The target is a DUF488 family protein from Actinomycetes.

Target sequence: MGAVIKRVYDEASEADGFRVLVDRLWPRGVSRDRAAIDLWLKDVAPSPDLRIRWHVGSEGWDDFVEDYRGELASNPAVDELRMLHVEHPLLTLVYASRDTERNHAVILQEFLDRSEGAPRTVADDNSESSVDQQA

Starting antibody Fv, with its heavy chain (HC) and light chain (LC) each numbered sequentially: VH: QVQLVQSGAEVKKPGSSVKVSCKASGYTFTDYSMSWVRQAPGQGLEYLGYIIAFNGLTNYNDKFKGRVTITADKSTSTAYMELSSLRSEDTAVYYCARSVGATTPISLDVWGQGTMVTVSS VL: DVVMTQSPLSLPVTLGQPASISCRSSQSVLGYGYLSYVYWFQQRPGQSPRRLIYKNPFRSSGVPDRFSGSGSGTDFTLKISRVEAEDVGVYYCMQGLQSPPTFGQGTKLEIK

Predicted starting complex, target first:
Amino acid sequence: MGAVIKRVYDEASEADGFRVLVDRLWPRGVSRDRAAIDLWLKDVAPSPDLRIRWHVGSEGWDDFVEDYRGELASNPAVDELRMLHVEHPLLTLVYASRDTERNHAVILQEFLDRSEGAPRTVADDNSESSVDQQA
Amino acid sequence: QVQLVQSGAEVKKPGSSVKVSCKASGYTFTDYSMSWVRQAPGQGLEYLGYIIAFNGLTNYNDKFKGRVTITADKSTSTAYMELSSLRSEDTAVYYCARSVGATTPISLDVWGQGTMVTVSS
Amino acid sequence: DVVMTQSPLSLPVTLGQPASISCRSSQSVLGYGYLSYVYWFQQRPGQSPRRLIYKNPFRSSGVPDRFSGSGSGTDFTLKISRVEAEDVGVYYCMQGLQSPPTFGQGTKLEIK
Repeated sequence: MGAVIKRVYDEASEADGFRVLVDRLWPRGVSRDRAAIDLWLKDVAPSPDLRIRWHVGSEGWDDFVEDYRGELASNPAVDELRMLHVEHPLLTLVYASRDTERNHAVILQEFLDRSEGAPRTVADDNSESSVDQQA
Repeated sequence: QVQLVQSGAEVKKPGSSVKVSCKASGYTFTDYSMSWVRQAPGQGLEYLGYIIAFNGLTNYNDKFKGRVTITADKSTSTAYMELSSLRSEDTAVYYCARSVGATTPISLDVWGQGTMVTVSS
Repeated sequence: DVVMTQSPLSLPVTLGQPASISCRSSQSVLGYGYLSYVYWFQQRPGQSPRRLIYKNPFRSSGVPDRFSGSGSGTDFTLKISRVEAEDVGVYYCMQGLQSPPTFGQGTKLEIK
């Protein structure tokens, strides 16, 4: 099962499973007991420079997507997140952005989905192989 | 609605084994783990172990190591607990209960109705 | 094993009055630094346990708001703001972080 995303300001549900905050900064106006955050993994968020370029509008969405994916490709925090997903099939990436369609959590979710079959010498087979289903 | 329905009460002799089933419905069985908890008459709750439905990995309370076996059948969404070398002290109600996530934390959000196992000497 | 110690073990309460049950863990049950993996269950006479509170202090779905969890560190509390007749039963705390999960001894709530 792939990870899902949810705004931190939406009501937390136990059906969210393991809730990981993927913002670099703690969301404004949100207490710990309302957020129900299991882990704050701020190092998986866009770099400060990339976040600023996106926030001020000096970088378009397509460029932001490409740059953030580039950051994720070499980010050790992604490995941590993948291990958490193995341990917690129900995993929710929690974010603060008001734009529910164009935000870093969407990109991160898609990045994790593409790599669930883990790169191998036969990487093309991973998308069809149900090795995880057979385990 | 999420439901856990257990097999019926059993009366067993000392030294025998019992296998209790727990059929899950109303959710994706492989997204959760299944725990077993027992309660002797008039006593508190005692944890036996769990199985991760997705991959079949188990973790047992060392107190019961060697006597308890927990299995799952993904095709029928059913978990099983087998307790061997039964003693009179094993007389208890046995519950299945599910947890969100594969391993820790164990949360036990939905419980079966319980299965009374009586071991008479 | 993590020891969960409940107090009191017997709790007679007058209908409509508040009730408070303590649970202390022998060591930290703070998972990844933000949530304590402490859970509260109610077992009415003759019934299966029902979870009231998960990852203290979050109330499980369908649980009346007169039930609340509080506490931090190793000290946790279940509160019932106004006890009703249907609240009679035994209440258990549990830690779910470390294997094996362990329960407190139970607190029997009775109407006096």

All structures and changes in binding described here are computed, not measured.

## Variant 1: HC Thr103 and Asp109

HC Thr103, which grazes target Glu87, changes to Ile, and HC Asp109, close to the like-charged target Glu14, to Ser. Introduced into the binder, the pair gives a predicted affinity that is conserved, so the starting design remains the parent, on which the next variant is built. Ile103 finds no lasting partner and Ser109 only brushes Glu14. Removing the charge repulsion brings no evident benefit in this pairing.

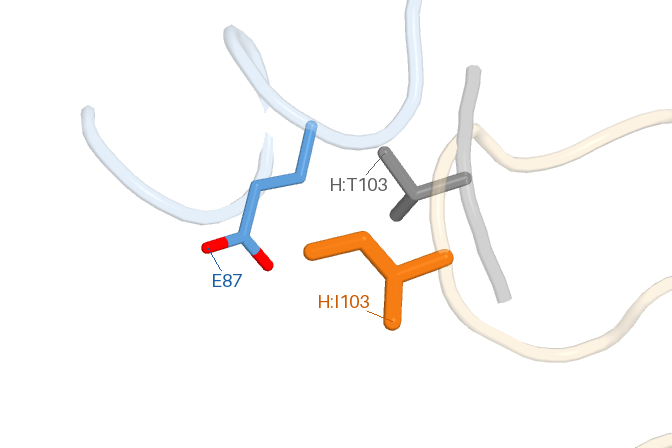
HC Thr103 to Ile, with the old side chain in gray, the new in orange and target Glu87 in blue. The close-ups each come from a single predicted structure, whose polar contacts are dashed; the discussion ignores those that don't recur across predictions.

## Variant 2: LC Gly33 and Tyr37

LC Gly33, in faint contact with target Arg32, becomes Arg, and LC Tyr37, hydrogen-bonded to target Asp38, becomes Trp. The double change is predicted to hurt binding severely and is dropped. No reliable binding geometry emerges. Trp lacks the tyrosine hydroxyl and the new Arg may repel target Arg32, but their effects cannot be separated.

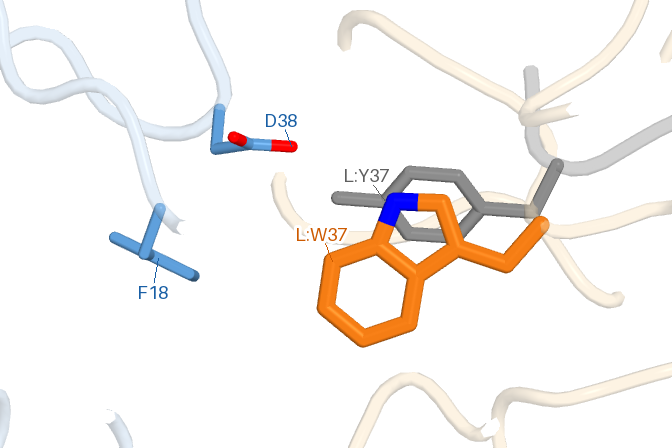
LC Tyr37 to Trp, with target Phe18 and Asp38.

## Variant 3: HC Asp31 and LC Tyr54

HC Asp31, lying against target Leu90, changes to Ile, and the framework residue LC Tyr54, against target Glu14, to Leu. The computed effect on binding is negative, and the parent stands. The complex is too uncertain for its contacts to show which change is responsible.

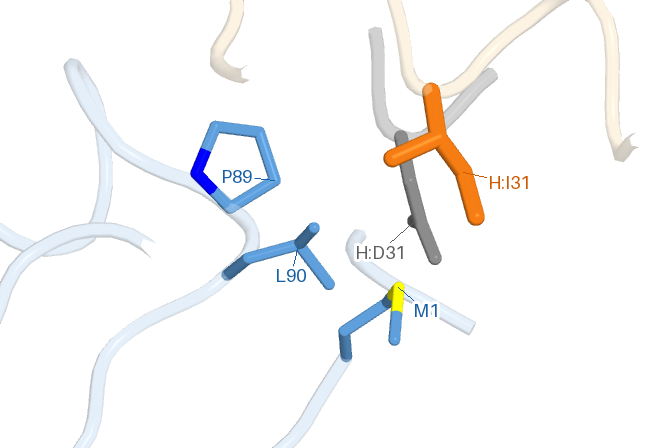
HC Asp31 to Ile, with target Met1, Pro89 and Leu90.

## Variant 4: LC Tyr34

LC Tyr34, in CDR-L1, rests on target Arg32, Leu39 and Trp40. Introduced into the binder, Tyr34 to Pro gives a modelled affinity that is compromised, and the change is discarded. Pro34 keeps only the Arg32 contact. Losing the aromatic ring, or constraining the loop, probably outweighs a new contact between LC Phe58 and target Arg34.

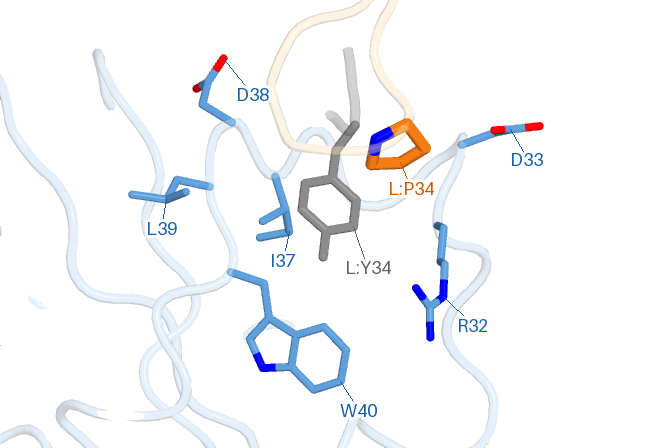
LC Tyr34 to Pro, with target Arg32, Leu39 and Trp40.

## Variant 5: HC Ala102 and LC Tyr37

HC Ala102 to Thr accompanies LC Tyr37 to Arg. Ala102 touches target Glu87 and Pro89 and shares a backbone hydrogen bond with the former, while Tyr37 bonds to target Asp38. The combination greatly hurts predicted binding and is not kept. The binder cannot be placed with confidence. Although Arg could in principle pair with Asp38, its shape may be unsuitable, or the branched Thr may crowd the backbone bond.

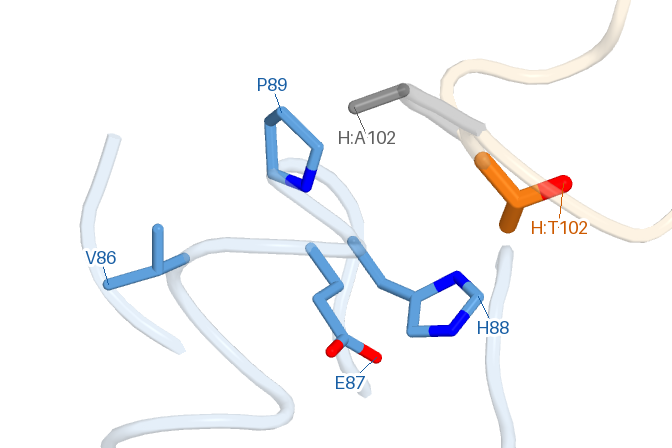
HC Ala102 to Thr, overlaid on the parent's pose, with target Glu87 and Pro89.

## Variant 6: HC Phe54

HC Phe54, in CDR-H2, only skims target Ala135. The expected effect of Phe54 to His on binding is neutral, leaving the parent in place. His54 lightly touches target Val86 and Pro89, so neither ring seems to contribute much here.

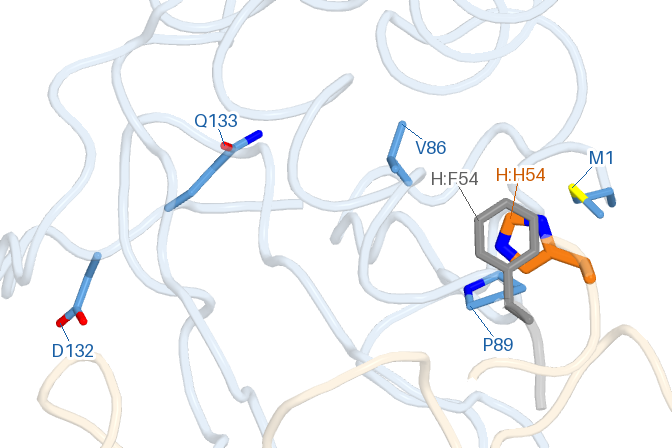
HC Phe54 to His, with target Met1, Val86 and Pro89.

## Variant 7: HC Ser107 and LC Lys55

HC Ser107, just within reach of target Glu14, becomes Ile, and LC Lys55, salt-bridged to target Asp38, becomes Ser. Together they give a predicted affinity that is badly compromised, and neither is retained. The modelled complex is unreliable. Loss of the salt bridge is a plausible cause, though the bulk of Ile107 could also disturb CDR-H3.

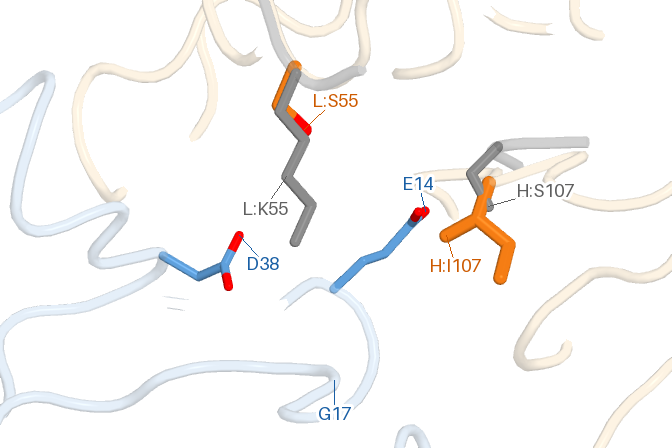
HC Ser107 to Ile and LC Lys55 to Ser, overlaid on the parent's pose, with target Glu14, Gly17 and Asp38.

## Variant 8: HC Asp31 and LC Tyr32

HC Asp31, beside target Leu90, changes to Asn, and LC Tyr32, nestled against target Phe18, Leu39 and Leu84, to Leu. The double change is neutral for computed binding, so the parent stays. The binder shifts: Leu32 retains only Leu39, Asn31 adds target Pro89, and LC Gly33 forms a backbone hydrogen bond with target Asp38. The gains may offset the losses.

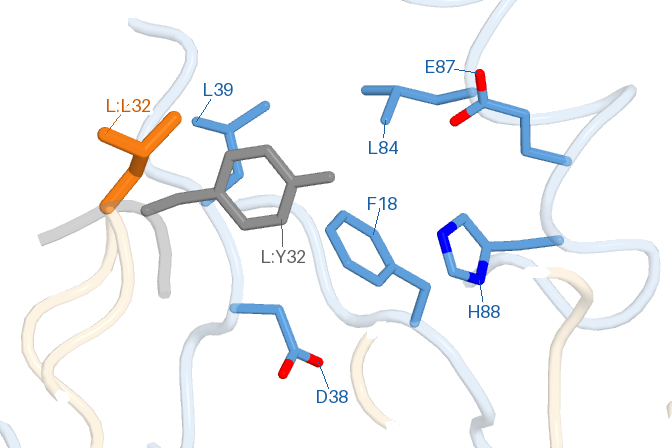
LC Tyr32 to Leu, with target Phe18, Leu39 and Leu84.

## Variant 9: HC Ala102 and LC Tyr37

HC Ala102, set against target Glu87 and Pro89, becomes Tyr, and LC Tyr37, the partner of target Asp38, becomes His. The predicted effect on binding is strongly negative, and the pair is set aside. There is no dependable structure to inspect. His may fall short of Asp38, or Tyr may be too large for the alanine's place.

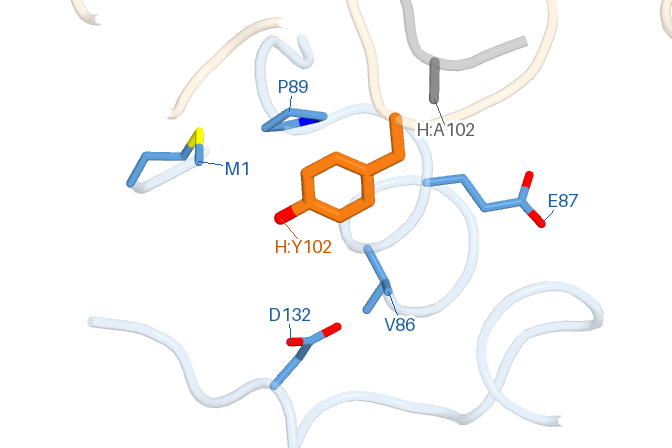
HC Ala102 to Tyr, with target Val86, Glu87 and Pro89.

## Variant 10: LC Tyr34 and Leu35

LC Tyr34, on target Arg32, Leu39 and Trp40, changes to Phe, and LC Leu35, along target Ala36, Ile37 and Asp38, to Val. Introduced together, they leave modelled affinity conserved and are not carried forward. Phe34 meets target Trp26, Arg32 and Trp40, while Val35 scarcely reaches Ile37 and Asp38. Set beside the proline result, this suggests that the ring at position 34 matters more than its hydroxyl in this parent.

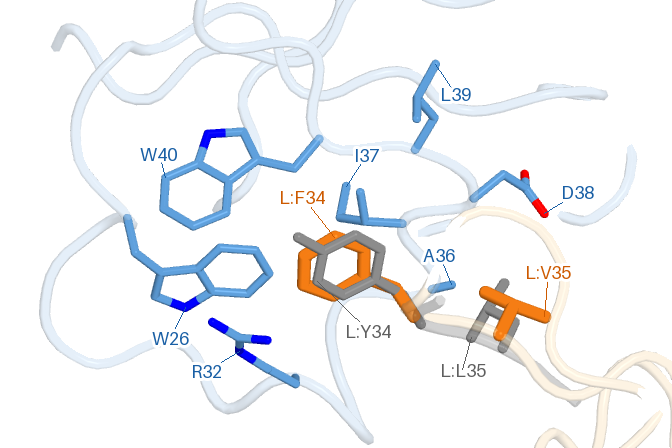
LC Tyr34 to Phe and Leu35 to Val, with target Trp26, Arg32, Ile37, Asp38 and Trp40.

## Variant 11: LC Leu35

LC Leu35 to Val, made alone, shortens the side chain that spans target Ala36 to Asp38. The change is predicted to be neutral for binding, and the parent is unchanged. Val35 holds on to target Ile37, and LC Phe58 picks up target Arg34. The extra reach of leucine appears dispensable.

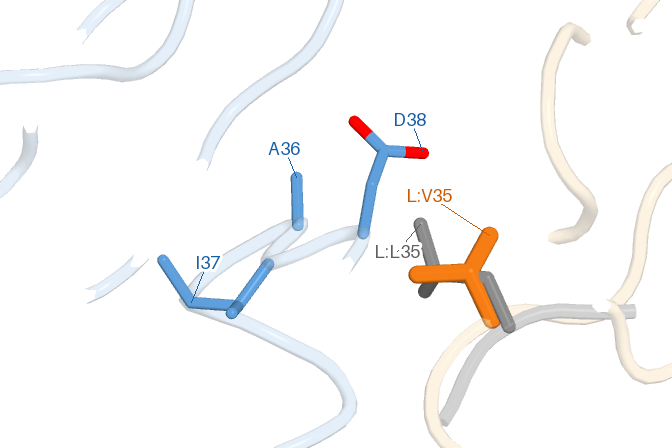
LC Leu35 to Val, with target Ala36, Ile37 and Asp38.

## Variant 12: HC Asp31 and LC Gly33

HC Asp31, against target Leu90, becomes Val, and LC Gly33, which grazes target Arg32, becomes Phe. The computed effect on binding is positive, and this variant becomes the parent.

Val31 contacts target Met1 as well as Leu90, and Phe33 settles against target Trp26, Arg32, Ile37 and Trp40. The neighboring LC Tyr34 gains hydrogen bonds to the target backbone at Arg32, Ala36 and Ile37. Both changes plausibly bury nonpolar surface, one by replacing a charge and the other by adding a ring where there was no side chain, but neither can be credited alone.

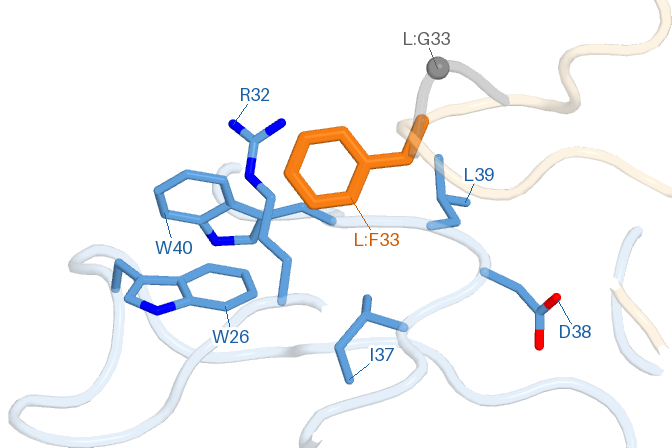
LC Gly33 to Phe, with target Trp26, Arg32, Ile37 and Trp40.

## Variant 13: LC Pro57

LC Pro57, in CDR-L2, has no persistent contact with the target. Introduced into the new parent, Pro57 to Ser gives an expected affinity that is conserved, and the change is not adopted. Ser57 also lacks a partner, which probably explains the indifference.

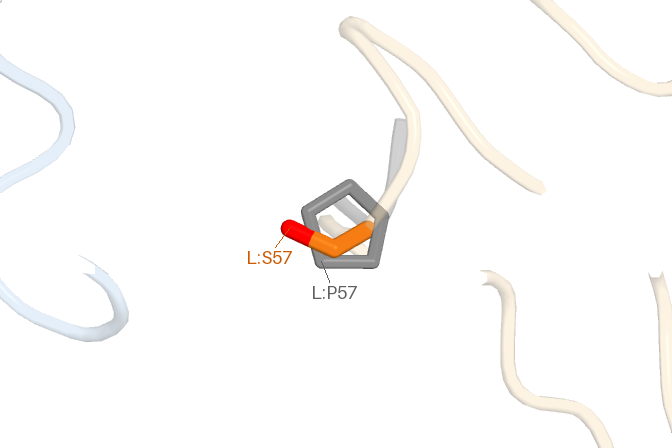
LC Pro57 to Ser, with no target residue near enough to show.

## Variant 14: HC Ile52 and Pro105

HC Ile52, which has no stable target contact, and HC Pro105, which brushes target His88, both change to Leu. The double change helps predicted binding, and both leucines pass into the parent.

Leu52 lies against target Glu87 and Pro89, and Leu105 against Gly17, Phe18 and His88. Nearby, HC Asn55 hydrogen-bonds to the backbone of target Val86, HC Thr103 bonds to target Glu87, and HC Val100 reaches target Gly17. The two leucines may fill gaps and seat the heavy-chain loops more closely, although their separate shares are unknown.

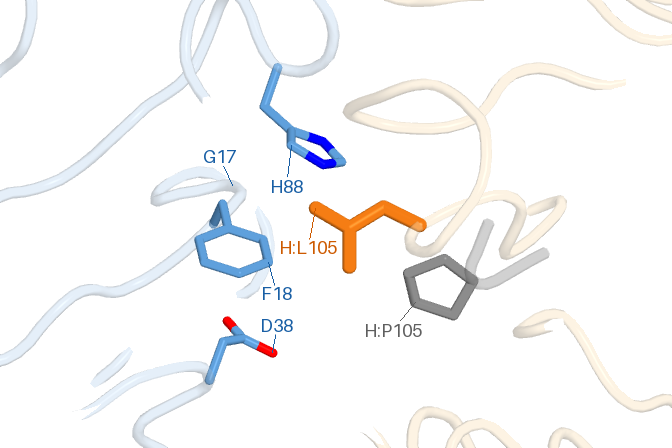
HC Pro105 to Leu, with target Gly17, Phe18 and His88.

## Variant 15: HC Phe54

In the current parent, HC Phe54 leans on target Met1 and Pro89. The modelled effect of Phe54 to Leu on binding is positive, and the change is kept. Leu54 touches only Pro89, so the contacts do not explain the gain. A smaller aliphatic side chain may simply fit more easily.

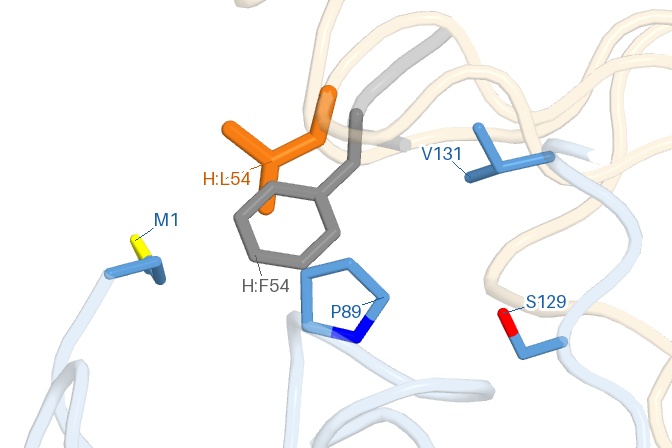
HC Phe54 to Leu, with target Met1 and Pro89.

## The resulting design

Variant 15 is the best of the series, with predicted binding far better than that of the start. It carries HC Asp31 to Val, Ile52 to Leu, Phe54 to Leu and Pro105 to Leu, together with LC Gly33 to Phe.

Final sequence: VH: QVQLVQSGAEVKKPGSSVKVSCKASGYTFTVYSMSWVRQAPGQGLEYLGYILALNGLTNYNDKFKGRVTITADKSTSTAYMELSSLRSEDTAVYYCARSVGATTLISLDVWGQGTMVTVSS VL: DVVMTQSPLSLPVTLGQPASISCRSSQSVLGYFYLSYVYWFQQRPGQSPRRLIYKNPFRSSGVPDRFSGSGSGTDFTLKISRVEAEDVGVYYCMQGLQSPPTFGQGTKLEIK

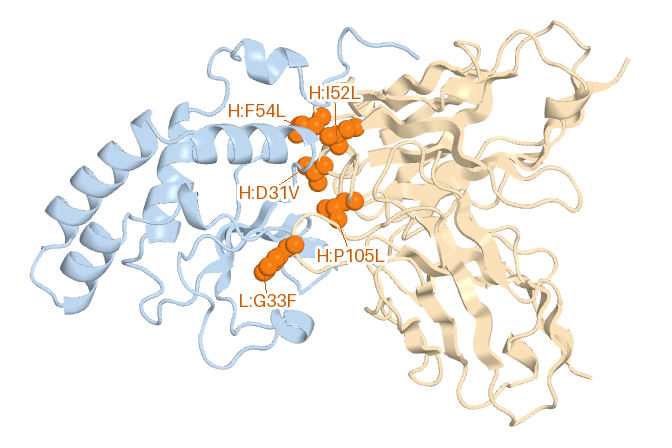
The final complex, with the target in pale blue, the binder in pale orange and side chains that differ from the start as orange spheres.

On the light chain, the predictions favor aromatic rings at positions 33 and 34, facing target Trp26, Arg32, Ile37 and Trp40. On the heavy chain, they favor moderately sized aliphatic side chains: Val31, Leu52 and Leu54 around target Pro89, and Leu105 against target Phe18 and His88. Much of this evidence comes from paired changes, and added hydrophobicity is no guarantee, since the variant with Ile at HC 31 and Leu at LC 54 fares worse.

The favored design also keeps partners for the target's acidic residues: LC Tyr37 and Lys55 for Asp38, LC Arg51 and Tyr54 for Glu14, and HC Thr103 and the backbone of HC Ala102 for Glu87. Every variant that replaces LC Tyr37 or Lys55 is predicted to bind far worse, though each carries a second change. The predictions therefore argue against disturbing these partners of Asp38, against proline at LC 34 and, less certainly, against enlarging HC Ala102.